Mutating a minibinder against a MaoC-like domain

The target is a MaoC-like domain-containing protein from unclassified Candidatus Melainabacteria.

Target sequence: MAYKINQEITPFQIEVDKYRPCYYAGASGDFNPIHIDNDFAKAVGLGGVILHGLCTMAYVYRAVMNNKDPEKLKKIKARFKGMVRPNDKLTVSGKVTAIENNLATIDLLATNQKNEHIITNACAAIEI

Starting binder: NKKFLEAVEKAKTKDELLDVIEEIAEEYGVKNLKFYFLAEVSAEYAAGVINLETAKEKVKEILQ

The two are predicted to dock like this:
Amino acid sequence: MAYKINQEITPFQIEVDKYRPCYYAGASGDFNPIHIDNDFAKAVGLGGVILHGLCTMAYVYRAVMNNKDPEKLKKIKARFKGMVRPNDKLTVSGKVTAIENNLATIDLLATNQKNEHIITNACAAIEI
Amino acid sequence: NKKFLEAVEKAKTKDELLDVIEEIAEEYGVKNLKFYFLAEVSAEYAAGVINLETAKEKVKEILQ
């Protein structure tokens, strides 16, 4: 697959299953109650359970890699801006901004169904 | 590590600490487990789950 400057990646969309935070807690071993217990998450001011940041990052990875060889991902950077909640619909979009030394740089953005920014100031470097 | 520890201690604002964490994670790279531990601290701090001092403590523990 060839990259060219200003090429947009295929937007990656995923609905976050209402049980995804619980599934990810089991898989990662991160059982912080902010991801599991709605009453606890409300008590600490989050309004309800939130998804682990690394799970959100995994969706960003999937958008960029699109089943390519994992070894081709050389760099990924992101700023977490917003929280991801059960039943949110995430969209990850991106544009190629540079190609040099056999690397494509892709600027990335993740938004939810309300067009709130979830991930900002994000990019990845992919070996081509 | 001394350069990174100094940068962590000097951060005073949310964006300053997030910048420092991202720089440290980038230096370790995506094949180092510390990258992922740092990313989760960044996400927790950005969400307001942990305060500035707790975030700094977690980063310092990862750097050890």
């Amino acid at each position: 697959m060839a990259y060219k400057i200003n090429q947009e990646i295929t937007p990656f969309q995923i609905e976050v299953d209402k049980y995804r935070p619980c599934y990810y807690a089991g898989a990662s071993g991160d059982f912080n109650p902010i991801h599991i217990d709605n009453d606890f998450a409300k008590a600490v001011g989050l309004g309800g359970v939130i998804l682990h940041g690394l799970c959100t990052m995994a969706y960003v990875y999937r958008a960029v890699m699109n089943n390519k060889d994992p070894e081709k991902l050389k760099k990924i950077k992101a700023r977490f801006k917003g929280m991801v909640r059960p039943n949110d619909k995430l969209t990850v979009s991106g544009k190629v901004t540079a190609i040099e030394n056999n690397l494509a740089t892709i600027d990335l953005l993740a938004t939810n169904q309300k067009n709130e920014h979830i991930i900002t100031n994000a990019c990845a470097a992919i070996e081509i | 590590n001394k350069k990174f520890l100094e940068a962590v201690e000097k951060a005073k604002t949310k964006d300053e600490l997030l910048d420092v964490i991202e720089e440290i994670a980038e230096e370790y790279g995506v094949k180092n487990l510390k990258f992922y531990f740092l990313a989760e601290v960044s996400a927790e701090y950005a969400a307001g789950v942990i305060n500035l001092e707790t975030a700094k403590e977690k980063v310092k523990e990862i750097l050890q």

All structures and binding outcomes here are computed predictions, and none has been measured in the lab.

The first mutant changes the binder's aspartate 19 to glutamate, lysine 31 to tyrosine and phenylalanine 35 to valine. Asp19 and Lys31 form salt bridges with the target's Arg79 and Glu71, while Phe35 rests on its Ile76. Predicted affinity decreases sharply, and no reliable pose emerges. Losing a charge pair and a large hydrophobic side chain together may be too much. The starting design remains the template, the best design so far, on which each mutant is built.

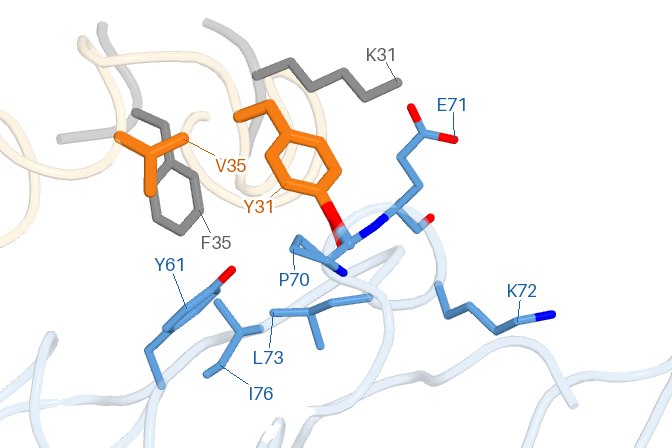
Lysine 31 to tyrosine and phenylalanine 35 to valine near target Glu71 and Ile76, with old side chains gray, new ones orange and target residues blue. These views use one predicted model apiece and draw its polar contacts as dashes; the text counts only contacts that most of the models share.

Next come leucine 18 to glutamine and glutamate 40 to glutamine. Leu18, in the binder's second helix, lies against target Arg79. Glu40, in the third, hydrogen bonds to the backbone of target Gly53 and Leu54 but sits near the like-charged Asp30. Predicted affinity increases, making this the template. Gln18 adds a hydrogen bond to the target's Phe80 backbone, while Gln40 still touches Leu54 without its predecessor's hydrogen bonds. The added bond, relief of the repulsion, or both could be responsible.

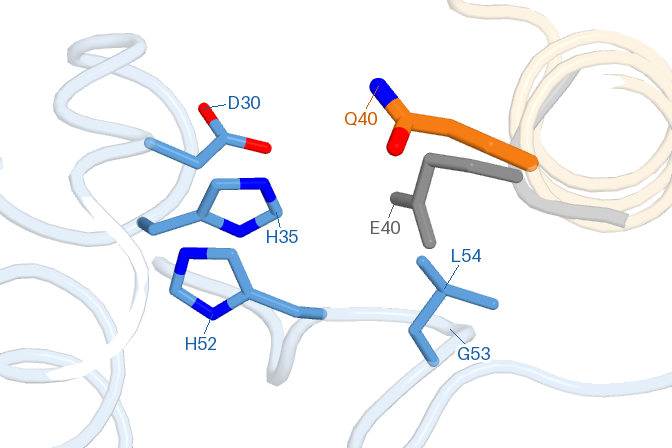
Glutamate 40 to glutamine, with target Asp30, Gly53 and Leu54.

Glutamate 22 to lysine, glutamate 26 to tyrosine and lysine 31 to tryptophan replace the partners of target Arg79, Lys75 and Glu71, respectively. The result is a large decrease in predicted affinity, with no dependable pose. Each salt bridge loses its matching charge, and Lys22 probably repels Arg79.

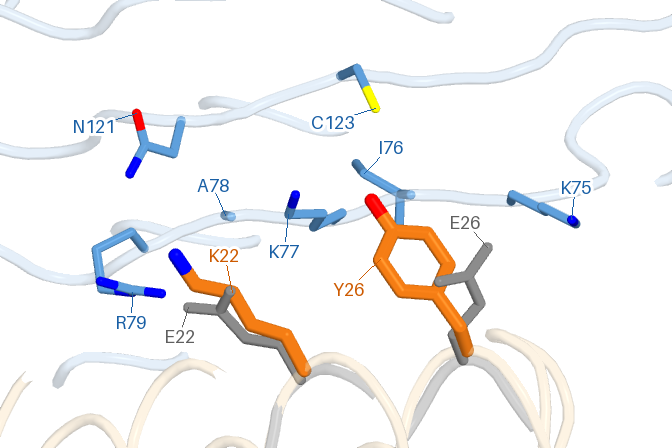
Glutamate 22 to lysine and glutamate 26 to tyrosine, overlaid on the template's pose by target Lys75 and Arg79.

Another mutant combines aspartate 19 to glycine, glutamate 22 to arginine and glutamine 40 to aspartate. Both acids pair with target Arg79, and Gln40 touches target Leu54. Predicted affinity decreases steeply, and the binder cannot be placed with confidence. Arg22 would face another arginine, Asp40 would return negative charge near the target's Asp30, and glycine tends to weaken helices.

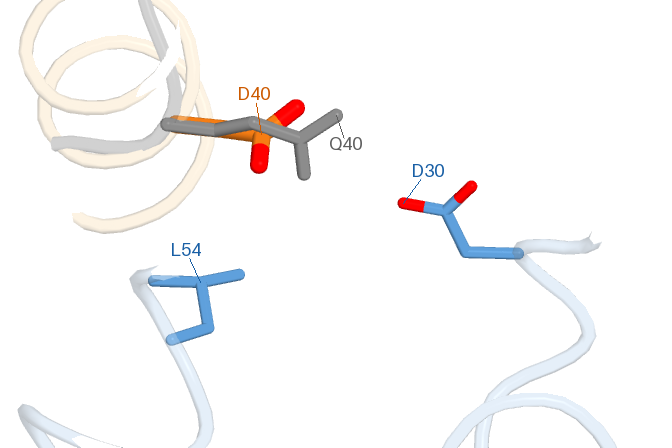
Glutamine 40 to aspartate, overlaid on the template's pose near target Asp30 and Leu54.

Glutamine 18 to phenylalanine is paired with glutamate 26 to glutamine. Gln18 contacts target Arg79 and the Phe80 backbone, and Glu26 pairs with target Lys75. Predicted affinity decreases, so neither is kept. Phe18 still lies on Arg79 but cannot make the side-chain hydrogen bond, and Gln26 trades its salt bridge for a bond to the target's Lys74 backbone. Either polar loss could explain the drop.

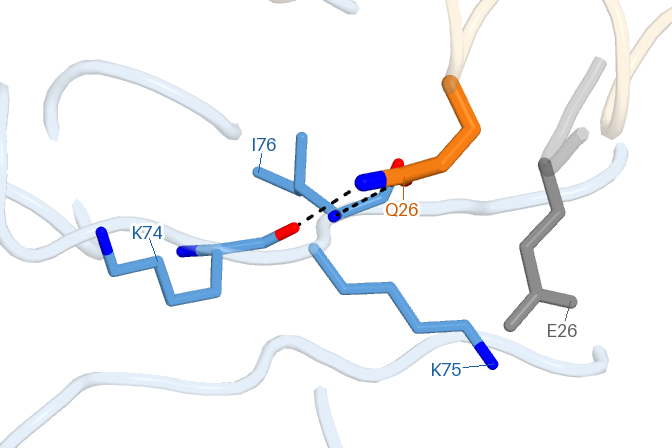
Glutamate 26 to glutamine beside target Lys74, Lys75 and Ile76.

Now take valine 30 to isoleucine, lysine 31 to serine and tyrosine 36 to glycine. Val30, in a binder loop, sits against target Lys75 and Ile76, Lys31 pairs with Glu71, and Tyr36 grazes Leu54. A large decrease in predicted affinity follows, without a trustworthy pose. The missing charge or a glycine loosening the third helix may be to blame.

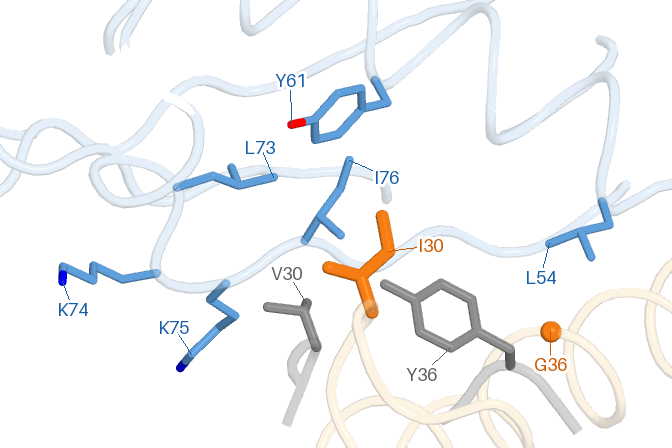
Valine 30 to isoleucine and tyrosine 36 to glycine, with target Leu54, Lys75 and Ile76.

The next mutations are phenylalanine 35 to methionine, tyrosine 45 to leucine and valine 49 to alanine. Phe35 contacts target Met57 and Ile76, Val49 contacts target Ile34 and Leu46, and Tyr45 has no consistent partner. Predicted affinity increases, and all three enter the template. Met35 and Ala49 touch their partners only lightly, and Leu45 stays clear. Elsewhere, Val30 gains target Leu73 and Lys74, and Gln40 bonds to the Gly53 backbone. Smaller side chains may let the binder settle better.

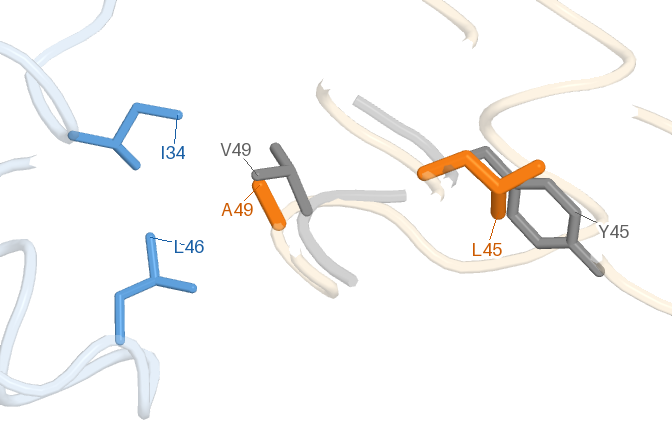
Valine 49 to alanine and tyrosine 45 to leucine, with target Ile34 and Leu46.

Aspartate 19 to glutamate now comes with alanine 39 to leucine. Asp19 pairs with target Arg79, while Ala39 only brushes target Leu54, Met57 and Phe80. Here predicted affinity increases, and the template takes both. Glu19 gives up the salt bridge, and Leu39 extends its light contacts to target Ala78. Leucine plausibly fills this hydrophobic patch better, though the contacts alone hardly explain the gain.

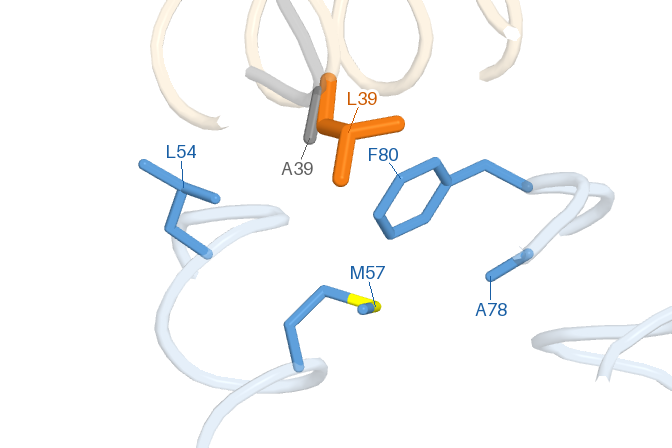
Alanine 39 to leucine among target Leu54, Met57, Ala78 and Phe80.

Glutamate 19 to aspartate is then combined with valine 30 to phenylalanine. Glu19 just reaches target Arg79, and Val30 lies along target Leu73, Lys74 and Lys75. Predicted affinity decreases greatly. Asp19 restores the salt bridge and Phe30 keeps the valine's partners, but Gln40 loses the hydrogen bonds it now makes to the backbone of target Gly53 and Leu54. The larger ring may shift the binder.

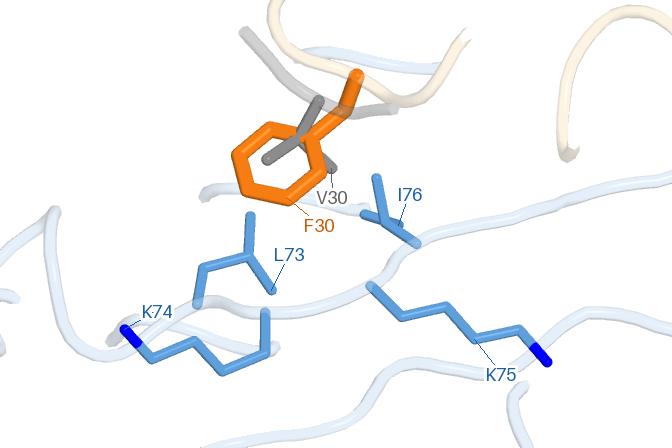
Valine 30 to phenylalanine against target Leu73, Lys74 and Lys75.

Valine 30 to phenylalanine appears again with methionine 35 to phenylalanine and serine 42 to aspartate. Val30 has the same partners, while Met35 and Ser42 lightly touch target Ile76 and Phe80, respectively. Predicted affinity is about unchanged, and the template stays. Both phenylalanines press on Ile76, and Asp42 bonds to the Phe80 backbone. However, Lys31 loses target Glu71, and Glu22 switches from target Arg79 to Lys77, so gains and losses may cancel.

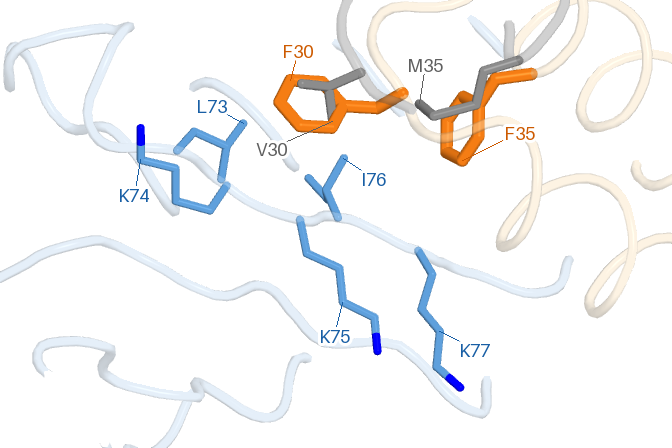
Valine 30 and methionine 35, each to phenylalanine, with target Leu73 through Lys77.

Consider glutamate 26 to leucine, leucine 39 to phenylalanine and glycine 48 to leucine. Glu26 pairs with target Lys75, Leu39 skims the patch around Met57, and Gly48 grazes Leu46. This brings a steep decrease in predicted affinity. Leu26 lies on target Lys75 and Lys77 without a salt bridge, Phe39 presses on Met57, Lys77 and Phe80, and Leu48 adds little. Binder Asp15 also loses its bridge to Arg79. Extra bulk apparently cannot replace those charge pairs.

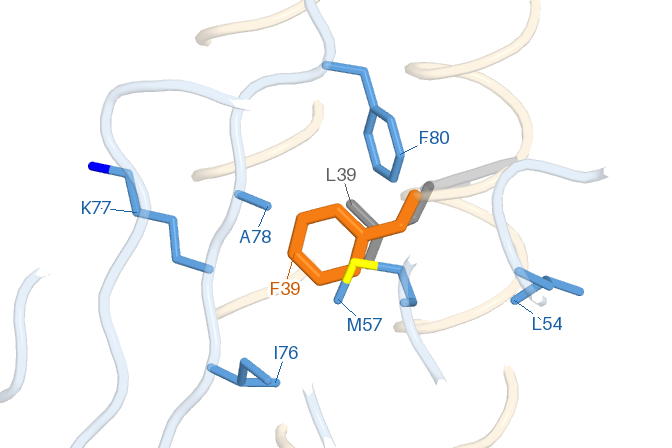
Leucine 39 to phenylalanine near target Met57, Lys77 and Phe80.

Valine 30 to phenylalanine and serine 42 to aspartate are also tried as a pair, replacing residues that touch target Leu73 through Lys75 and Phe80. Predicted affinity decreases. Phe30 again reaches target Ile76, Asp42 bonds to the Phe80 backbone, and Lys31 loses Glu71. The only sequence difference from the earlier triple mutant is at 35, so phenylalanine there seems to help in this background, perhaps through fuller packing on Ile76.

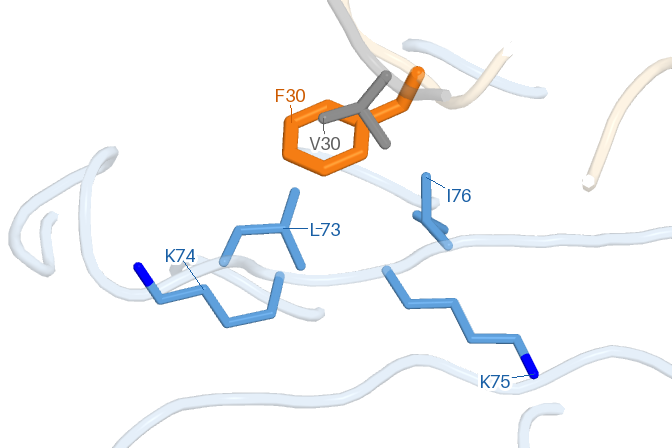
Valine 30 to phenylalanine beside target Leu73 through Ile76.

Glutamate 22 to arginine, lysine 31 to aspartate and leucine 39 to methionine alter the partners of target Arg79, Glu71 and the Met57 patch. Predicted affinity decreases heavily, leaving no credible pose. Both charge reversals would turn attraction into repulsion, which probably masks any effect of Met39.

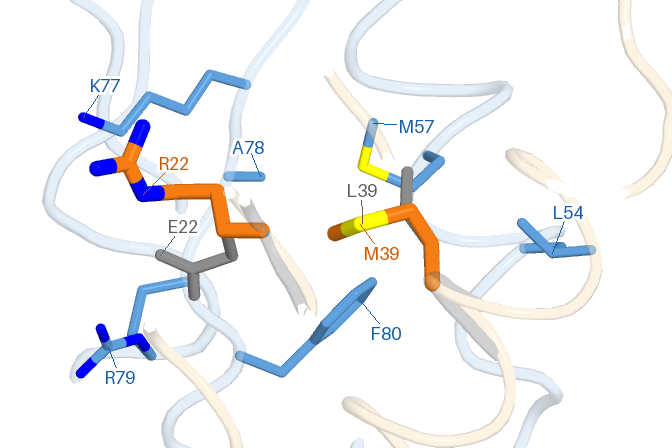
Leucine 39 to methionine and glutamate 22 to arginine, overlaid on the template's pose near target Met57 and Arg79.

Valine 30 to phenylalanine with lysine 31 to arginine changes the loop residues that contact target Leu73 through Lys75 and Glu71. The decrease in predicted affinity is large. Phe30 keeps those partners, but Arg31 only brushes target Pro70, Glu71 and Leu73, with no salt bridge despite its charge. Gln40 again loses its backbone bonds, hinting that Phe30 can disturb the fit some distance away.

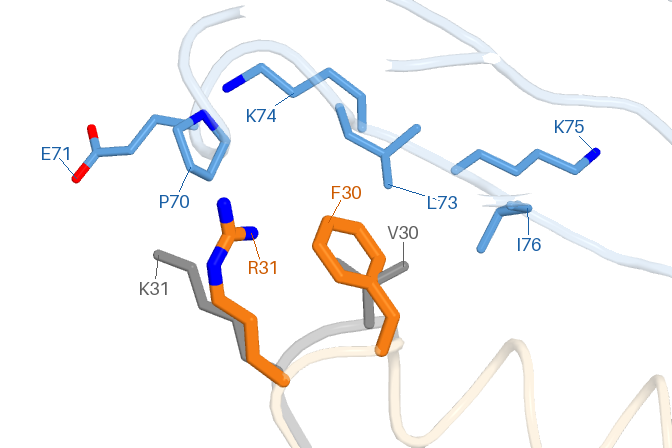
Valine 30 to phenylalanine and lysine 31 to arginine, with target Glu71, Leu73 and Lys75.

In another mutant, aspartate 15 goes to glutamine, glutamate 22 to tyrosine and alanine 43 to tyrosine. The acids flank target Arg79, and Ala43 sits against target Phe80. Predicted affinity decreases drastically, and the pose is uncertain. Arg79 loses its acidic partners, and tyrosine may not fit where alanine did.

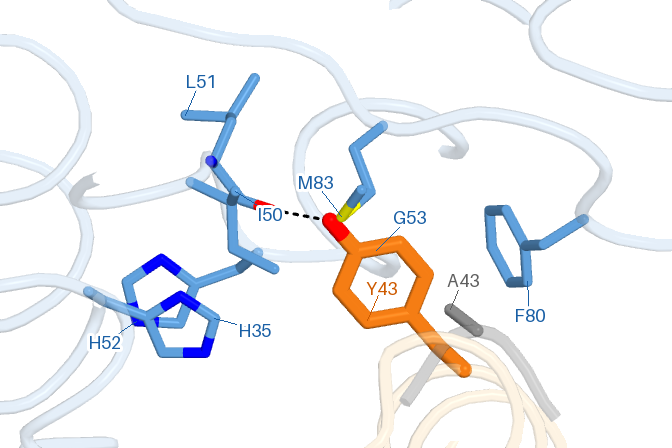
Alanine 43 to tyrosine near target His52, Phe80 and Met83.

Glutamate 22 to arginine is paired with valine 30 to threonine, replacing the salt bridge to target Arg79 and the nonpolar contact along Leu73 through Lys75. Predicted affinity decreases by a wide margin, with no reliable pose. Threonine is close to valine in shape, so the charge reversal is the likelier cause, although it is not tested alone.

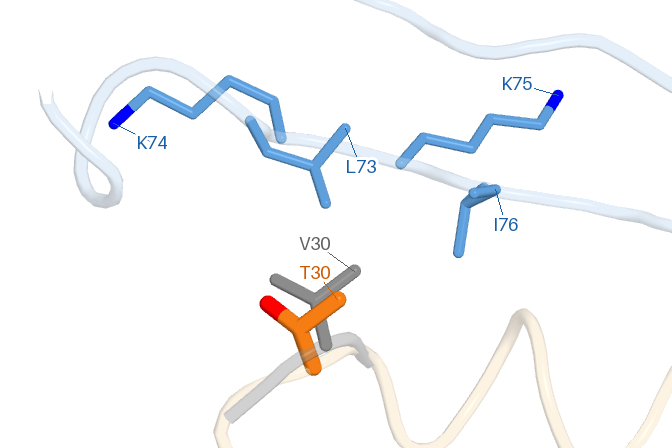
Valine 30 to threonine, overlaid on the template's pose by target Leu73 through Ile76.

The best design is therefore the template from the eighth mutant, with a confidently modelled interface and far higher predicted affinity than the start. It carries Gln18, Glu19, Met35, Leu39, Gln40, Leu45 and Ala49.

Final binder: NKKFLEAVEKAKTKDELQEVIEEIAEEYGVKNLKMYFLLQVSAELAAGAINLETAKEKVKEILQ

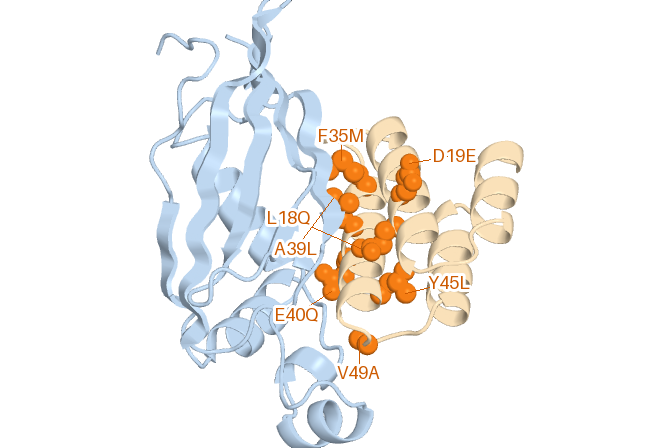
The final complex, with the target pale blue, the binder pale orange and side chains that differ from the start as orange spheres.

The predictions favor acids at binder positions 15, 22 and 26, facing the target's basic Arg79 and Lys75, and lysine at 31 opposite Glu71. Every mutant replacing Glu22 fails to give a reliable pose, whereas the salt bridge from position 19 appears dispensable. Glutamine suits 18 and 40, where it can bond to the target's backbone at Phe80 and at Gly53 and Leu54.

For packing, they favor valine at 30, methionine or phenylalanine at 35, Tyr36 and Leu39 toward target Leu54, and alanines at 43, 46, 47 and 49 against target Phe80, Met83 and Leu46. They argue against charge reversals at 22 or 31, an acid at 40 near target Asp30, and adding bulk at the cost of salt bridges. Since the mutations all come in groups, these preferences remain inferences.